# Designing a minibinder against an anti-anti-sigma factor

Target anti-anti-sigma factor: MQPFFEIRIVDAPTRIVITLVGELDFPARVQATPSLALLAIAGRDLTFDMTFVTFMDAAGLRLLQSVRRQVLAGGGTVEARGIQPPVRRVLELTGTDVQFPLRTLHALPGA

Starting minibinder: NAALARVLNGDPTGPFRFDMGDPDVFVRVRPAPPDSADVDPDEVPVARRIILRYVPPEDADEAFEEFVQ

Predicted starting complex, target first:
């Protein structure tokens, strides 16, 4: 019983949410880069949902950075959520945490 | 892959399986859930949820049967 690498996308006119499931490593980068390059993301804001990512290395970071570059080139914004301690550690050690600002949970209106 | 691009950016519902060698790529496209917190309410009718799963060829037949569930 081995989980496969999976990407779950919520695709809406103004926003895209990309949920990554599994390890963000060299195989994930190789597998996902062509698929994500085919996705038309221009003009939208991107959220990476990292809730199900328990490991990331430099290759995984480069996958995230390549998607970020594509969104920024199209005029959109990039944020992340659900960053777990191992992934946060990599972002901090590489100085790239500022590239993936965390969405702060805010009080819902009416809550 | 033009067929994969059409599925990702078009309106086929799937599920689909693309033989990419190692790995195969499974794709399913559904309407986004109507109560999704990730979708502005006025965009719900057109929002989509896409699942991409990357499966080694030796596991692909059995894994695809599970994917279509």
């Amino acid at each position: 019983m081995q989980p496969f690498f999976e990407i779950r996308i919520v695709d809406a006119p103004t926003r895209i949410v990309i949920t990554l499931v599994g390890e963000l490593d060299f195989p994930a980068r190789v597998q996902a880069t062509p698929s994500l390059a085919l996705l038309a993301i221009a003009g939208r804001d991107l959220t990476f949902d990292m809730t199900f990512v328990t490991f990331m290395d430099a290759a995984g970071l480069r996958l995230l950075q390549s998607v970020r570059r594509q969104v920024l080139a199209g005029g959109g914004t990039v944020e992340a959520r659900g960053i777990q301690p191992p992934v946060r550690r990599v972002l901090e050690l590489t100085g790239t945490d500022v590239q993936f600002p965390l969405r702060t949970l805010h009080a819902l209106p009416g809550a | 892959n033009a067929a994969l691009a059409r599925v990702l950016n078009g309106d086929p519902t799937g599920p689909f399986r693309f033989d990419m060698g190692d790995p195969d790529v499974f794709v399913r496209v559904r309407p986004a859930p109507p109560d999704s917190a990730d979708v502005d309410p006025d965009e719900v009718p057109v929002a989509r949820r896409i699942i991409l799963r990357y499966v080694p060829p030796e596991d692909a037949d059995e894994a695809f049967e599970e994917f279509v569930q």

All structures and outcomes described here are predicted by computation, and none is measured.

## A5V/E43H/I51F

How does the starting design respond to A5V/E43H/I51F? Predicted affinity is much lower. Originally, binder Ala5 rests against target Leu38, binder Glu43 hydrogen-bonds to target Thr14, and binder Ile51 lies against target Glu6 and Arg8. The variant cannot be placed reliably, so the loss cannot be traced to any one substitution.

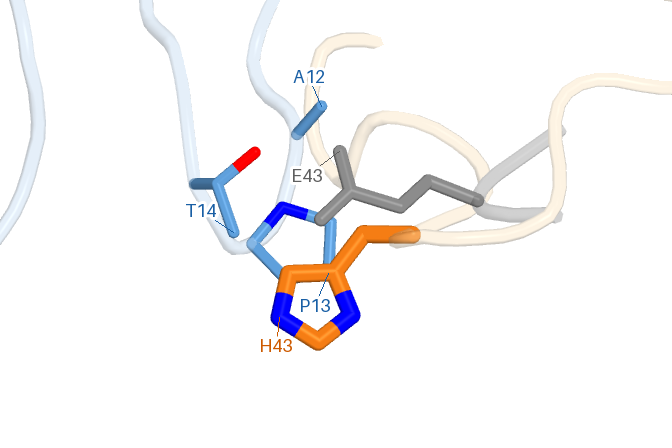
E43H near target Ala12, Pro13 and Thr14, with the variant overlaid on the earlier pose, the old side chain gray, the new one orange and the target blue. In every panel, a dashed line is a polar contact in that particular model; the text counts only contacts that most of the models share.

## D59S

What happens when D59S removes a charge from the second helix? The predicted effect is neutral, and the starting design remains the current lead. Serine touches target Phe4 just as aspartate does, suggesting that this contact needs no charge.

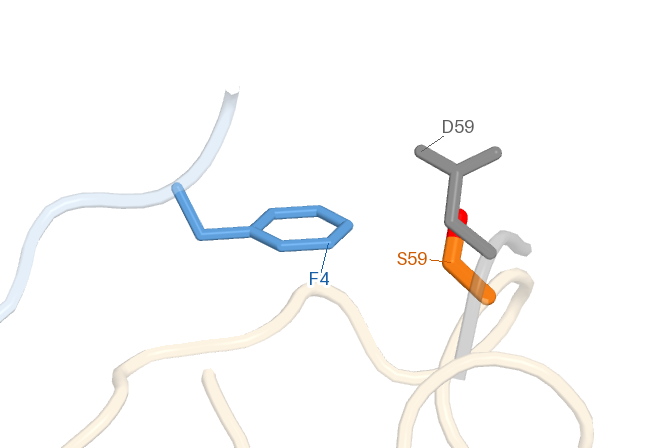
D59S beside target Phe4.

## P23F/E43D

What comes of the loop substitutions P23F/E43D? Predicted affinity increases sharply, and this variant becomes the current lead. Binder Pro23 meets only Gln31 on the target's helix, whereas phenylalanine also reaches target Val30. Binder Asp43 keeps the hydrogen bonds to target Thr14 and adds contact with target Ala12. Broader nonpolar contact may help, but either substitution could be responsible.

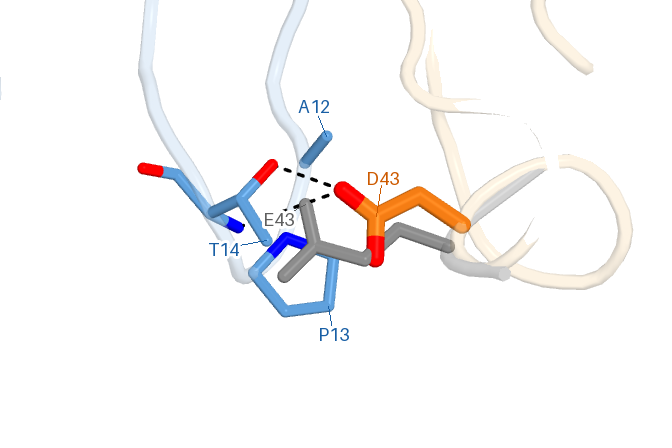
E43D with target Ala12, Pro13 and Thr14.

## L8E/F23L

Does L8E/F23L raise or lower predicted affinity? It lowers it. In the binder's first helix, Leu8 lies against target Ser35 and Leu39, while glutamate only grazes target Leu38. Binder Leu23 misses target Val30, and binder Asn9 loses its hydrogen bonds to the target backbone. A charge may be poorly suited to this leucine-rich patch.

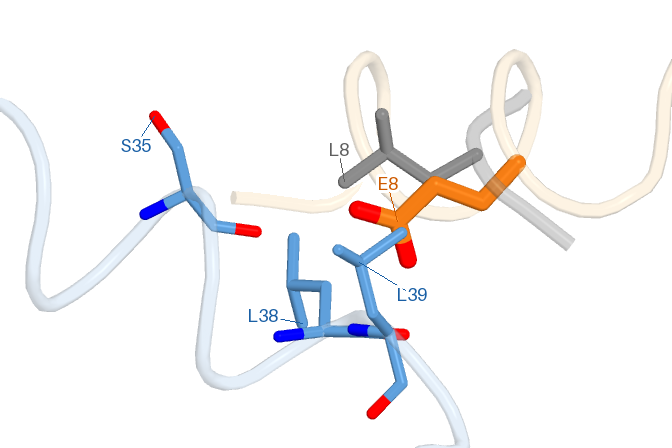
L8E with target Ser35, Leu38 and Leu39.

## F23H/D40Y/Y54F

How does F23H/D40Y/Y54F compare with the current lead? It is expected to be a weaker binder. On the binder's third strand, Phe54 lacks the hydroxyl that links Tyr54 to target Ser35. Binder His23 trades contact with target Val30 for a hydrogen bond to the target Gln31 backbone. Binder Tyr40 reaches target Val10, but binder Asp38 loses its salt bridge to target Arg81. The losses apparently outweigh the gains.

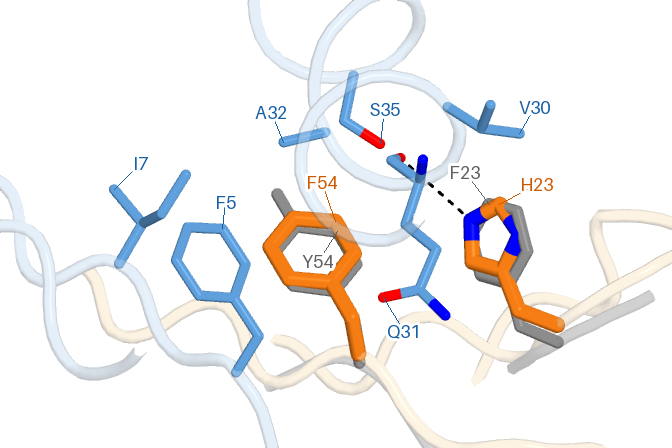
Y54F and F23H among target Phe5, Ile7, Val30, Gln31, Ala32 and Ser35.

## F23R/D38N/R48M

What follows when F23R/D38N/R48M changes the charge at each site? The combination is computed to be highly unfavorable, and its binding mode is uncertain. In the current lead, binder Asp38 forms salt bridges with target Arg15 and Arg81, and binder Arg48 with target Asp11. Neutral replacements cannot form these, and binder Arg23 would bring charge near target Val30. Any of this could contribute.

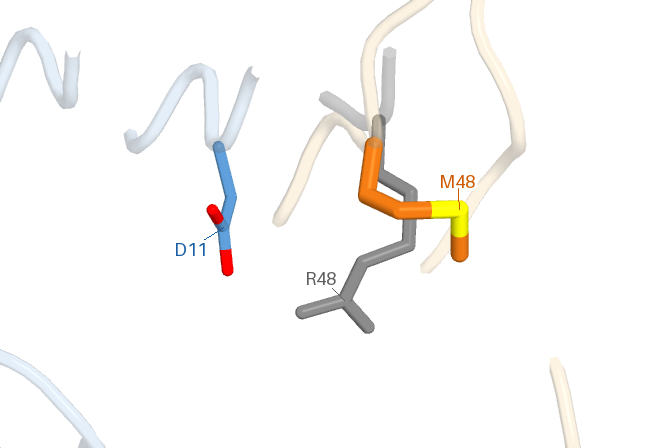
R48M with target Asp11.

## E62I

Does E62I, in the second helix, make a difference? Predicted affinity is essentially unchanged, so the current lead stays. Binder Glu62 touches target Met1, while isoleucine makes no lasting contact. This interaction with the target's N-terminus seems dispensable.

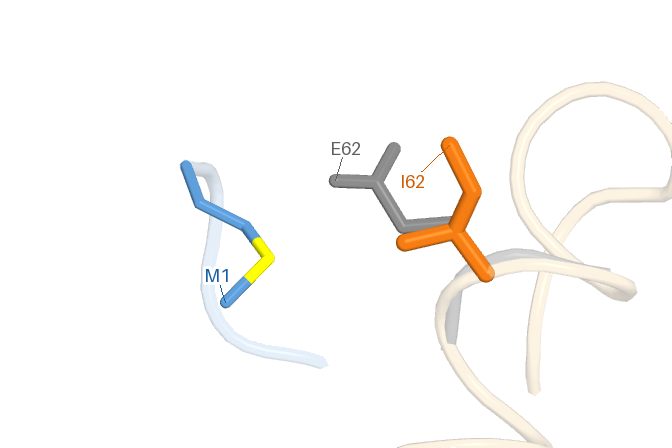
E62I near target Met1.

## P15Y/S36D/D43E

What is the effect of P15Y/S36D/D43E, which returns position 43 to glutamate? The predicted effect is positive, and this variant becomes the current lead. The contacts do not explain why. Binder positions 15 and 36 make no steady contact before or after, and Glu43 gives up the hold Asp43 has on target Ala12, Pro13 and Thr14. Binder Phe23 also loses target Val30, although binder Arg49 no longer sits near the like charge of target Arg8.

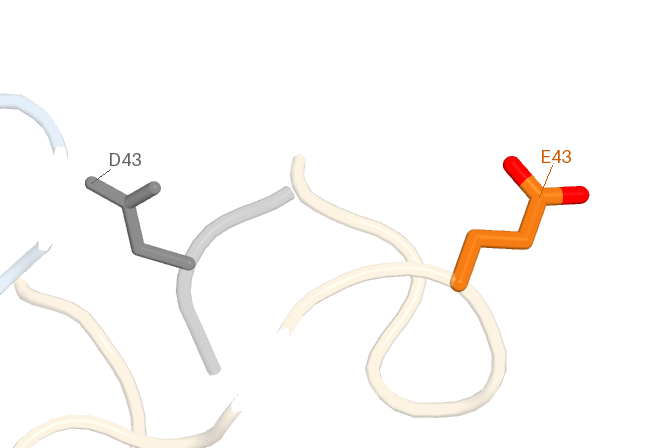
D43E, with the old binder overlaid on the new pose and no target residue close enough to draw.

## L4M/L52Y

How does the design take L4M/L52Y? Predicted affinity stays about level, and the pair is not kept. Binder Met4 retains target Leu38 and exchanges target Ser35 for Pro34. Binder Tyr52 keeps its backbone pairing with target Ile7, while its side chain moves from that residue to target Ile9 and Ser35. These new contacts may offset others lost along the binder's first helix.

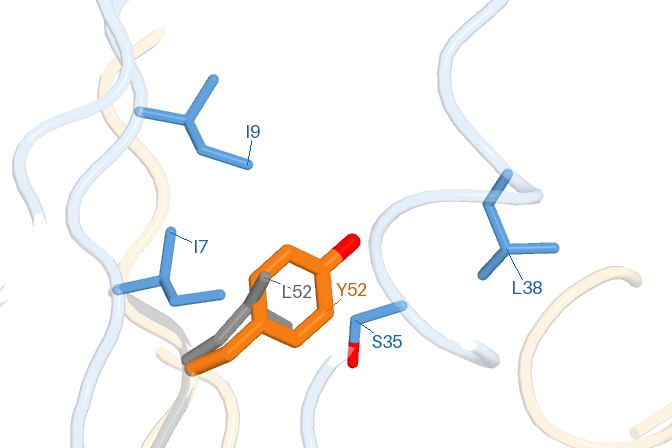
L52Y with target Ile7, Ile9, Ser35 and Leu38.

## P56I/A63R/E66Q

What does P56I/A63R/E66Q do near the binder's C-terminus? Predicted affinity decreases steeply, and no dependable complex emerges. In the current lead, binder Pro56 and Ala63 both touch target Phe4, while binder Glu66 only brushes target Met1. Larger side chains might crowd the Phe4 ring, though this remains an inference.

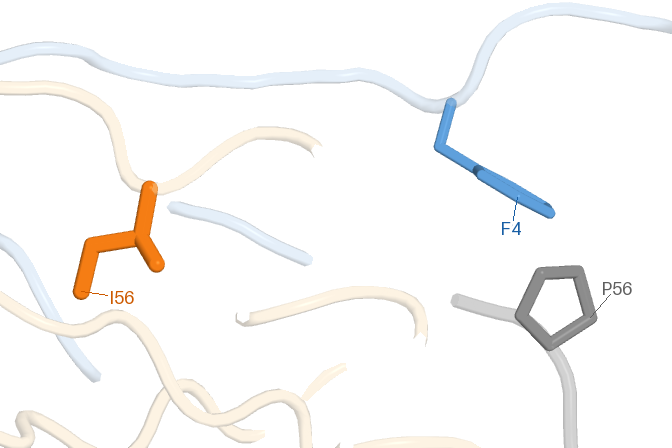
P56I near target Phe4, with the variant overlaid on the earlier pose.

## I50N/P56E/E66R

Where does the more polar I50N/P56E/E66R variant stand? It is expected to be a far weaker binder, with no trustworthy placement. Binder Ile50 pairs through its backbone with target Ile9, and asparagine generally supports strands less well. Binder Glu56 would also put charge beside target Phe4. Neither effect can be separated from E66R.

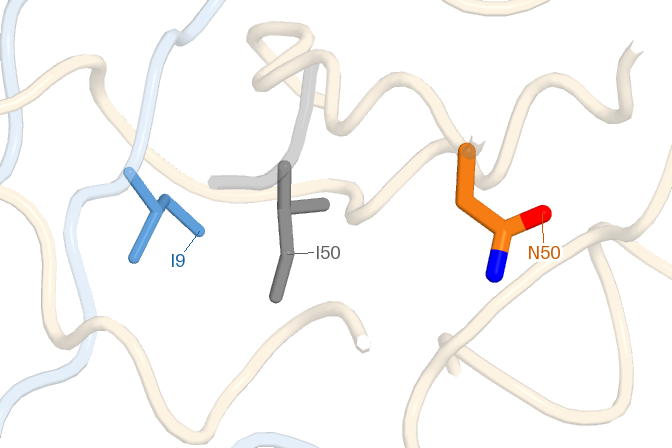
I50N near target Ile9, with the variant overlaid on the earlier pose.

## F23P/R30E

What happens with F23P/R30E, which restores the original proline? The predicted effect is negative. Both phenylalanine and proline at binder position 23 touch target Gln31, and binder position 30 has no steady contact with either charge. Binder Leu8 loses target Ser35. The result fits a preference for Phe23, but the charge reversal could matter too.

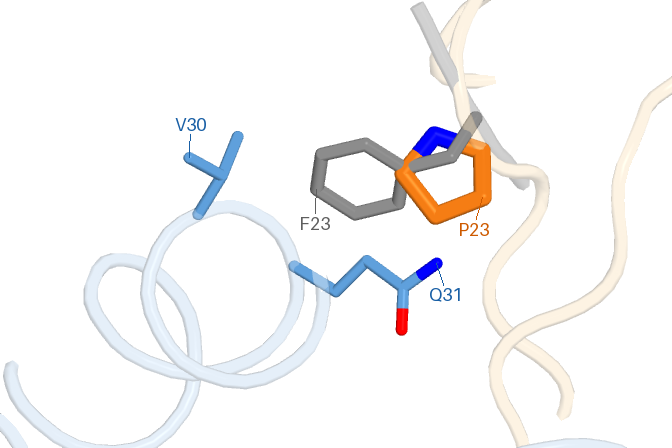
F23P with target Val30 and Gln31.

## I51T

How does I51T alone affect the third strand? It is computed to be favorable and is carried forward in the current lead. Both side chains touch target Glu6, and binder Glu43 regains a hydrogen bond to the target Thr14 backbone. Threonine keeps isoleucine's strand-friendly branching but is smaller and polar, which plausibly suits a charged neighbor.

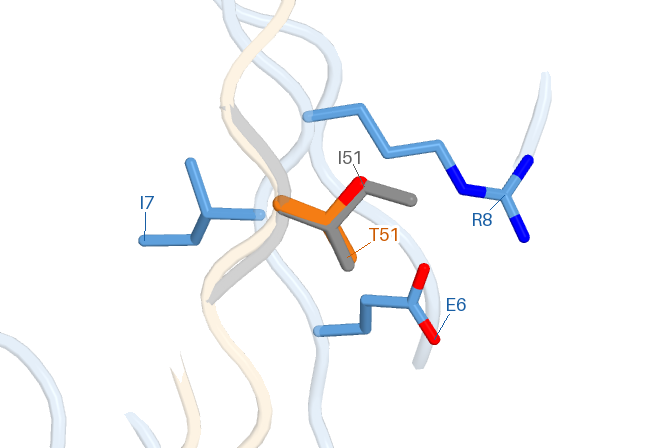
I51T with target Glu6, Ile7 and Arg8.

## R53Y

What results when R53Y puts an aromatic ring on the same strand? Predicted affinity is far lower. Binder Arg53 lies against target Phe4 and forms a salt bridge with target Glu6. Tyrosine loses both interactions and meets target Met1, Gln2 and Pro3 instead. The binder shifts, and its Leu4 and Asn9 lose their hold around target Leu38, suggesting that Arg53 helps position the whole interface.

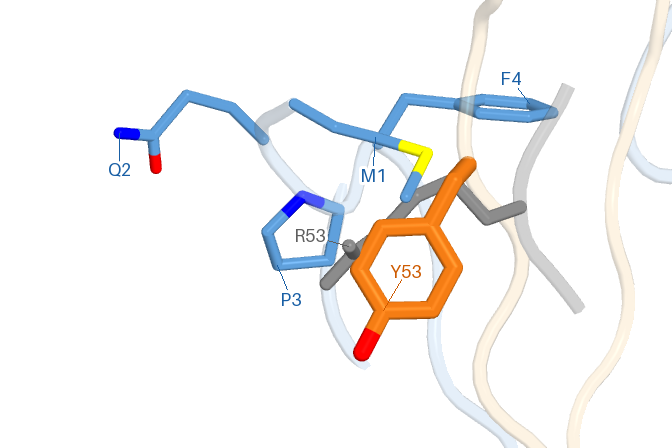
R53Y with target Met1, Gln2, Pro3 and Phe4, the old binder overlaid on the new pose.

## D36N/L52Q

What is the outcome of introducing amides with D36N/L52Q? Predicted affinity decreases. Binder position 36 only skims target Val10 in either form. Binder Gln52 keeps the backbone pairing and gains a hydrogen bond to target Ser35, but loses leucine's side-chain contact with target Ile7. That lost hydrophobic contact is the likelier cause.

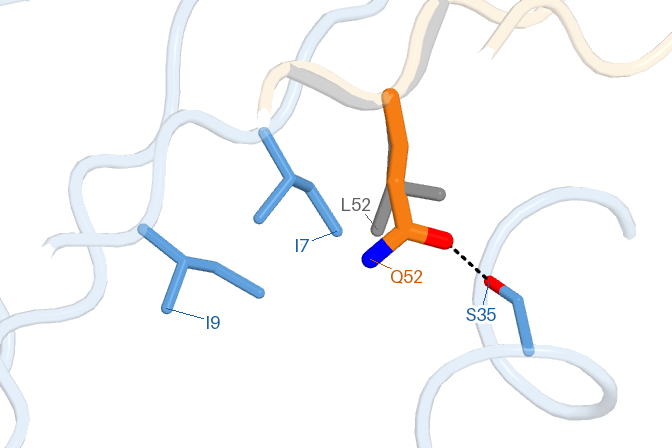
L52Q with target Ile7, Ile9 and Ser35.

## R53K

How does R53K, which keeps the positive charge, fare? It is computed to be strongly unfavorable. Lysine still touches target Phe4 but forms no salt bridge with target Glu6, and binder Glu43 loses target Pro13 and Thr14. Charge alone appears insufficient: arginine's longer reach and broad guanidinium group probably matter.

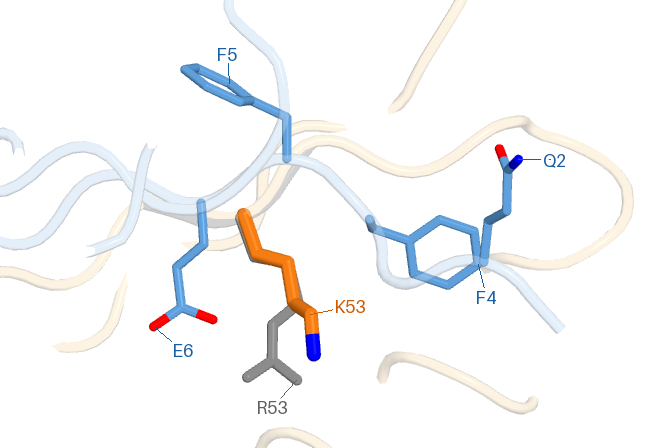
R53K with target Gln2, Phe4, Phe5 and Glu6.

## I50L/R53E

What does I50L/R53E do to the design? Predicted affinity decreases greatly, leaving the complex ill-defined. Binder Glu53 would face target Glu6 with a like charge in place of a salt bridge. That fits the earlier substitutions at position 53, though binder Leu50 could also disturb the pairing with target Ile9.

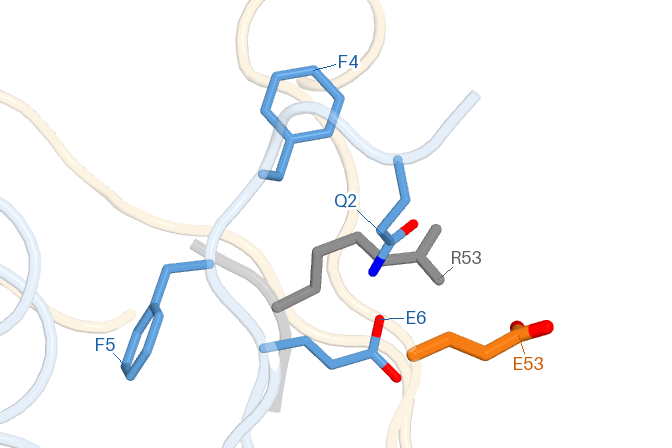
R53E near target Gln2, Phe4, Phe5 and Glu6, with the variant overlaid on the earlier pose.

## L4F/R49E

How does L4F/R49E compare? The predicted effect is strongly negative. Binder Phe4 keeps leucine's contact with target Leu38 and adds target Ser35. However, binder Glu49 only grazes target Ile9 and Val10, where Arg49 rests against that valine. Binder Asp38 also loses target Val17 and Arg81. Either the bulkier ring or the reversed charge might unsettle the fit.

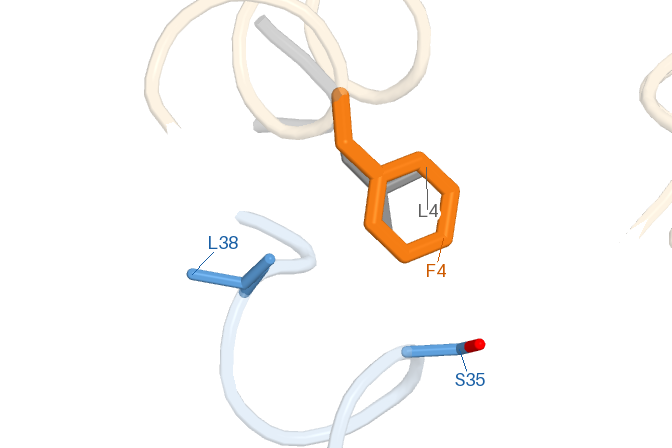
L4F with target Ser35 and Leu38.

## V46A/I50S/R53N

What comes of shortening side chains with V46A/I50S/R53N? The variant is expected to be a much weaker binder, and its position is unresolved. In the current lead, binder Val46 touches target Pro13, binder Ile50 pairs with target Ile9, and binder Arg53 bridges to target Glu6. Losing the arginine may be enough, but the other substitutions could add to the cost.

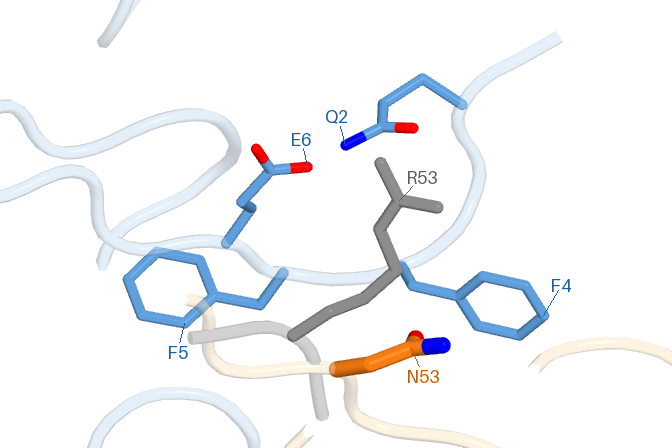
R53N near target Gln2, Phe4, Phe5 and Glu6, with the variant overlaid on the earlier pose.

## What this target wants

The best design overall is the I51T variant, carrying P15Y/P23F/S36D/I51T relative to the start. Its predicted affinity is much higher than the starting design's, and its interface is modelled with confidence.

Final minibinder: NAALARVLNGDPTGYFRFDMGDFDVFVRVRPAPPDDADVDPDEVPVARRITLRYVPPEDADEAFEEFVQ

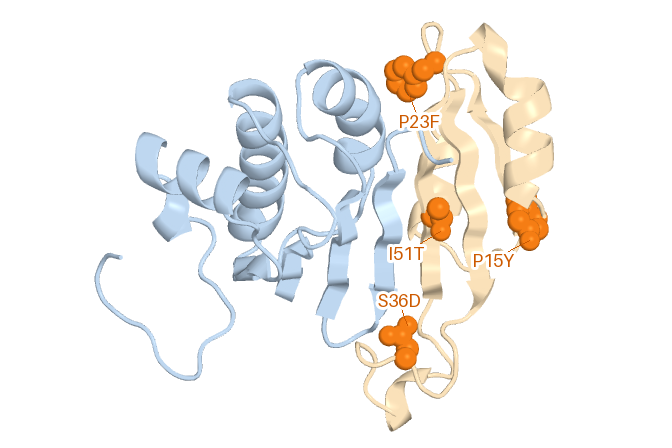
The final complex, with the target pale blue, the binder pale orange and side chains that differ from the start as orange spheres.

The predictions favor a binder strand whose positions 48, 50, 52 and 54 pair through the backbone with target Asp11, Ile9, Ile7 and Phe5. The clearest side-chain preferences, each tested alone, are binder Arg53 against target Phe4 and Glu6, and a small polar threonine at binder position 51 beside Glu6.

Combined substitutions give less certain support for the rest. The predictions favor hydrophobic binder residues at 52, near target Ile7, and at 4 and 8, along the target's helix. They also favor binder Phe23 beside target Gln31, binder Tyr54 with its hydroxyl at target Ser35, and compact binder Pro56 and Ala63 around target Phe4. Salt bridges join binder Asp38 to target Arg15 and Arg81, and binder Arg48 to target Asp11.

The predictions weigh against replacing binder Arg53, even with lysine, and more tentatively against removing the other salt bridges, putting polar side chains at binder positions 8, 50 or 52, or crowding target Phe4.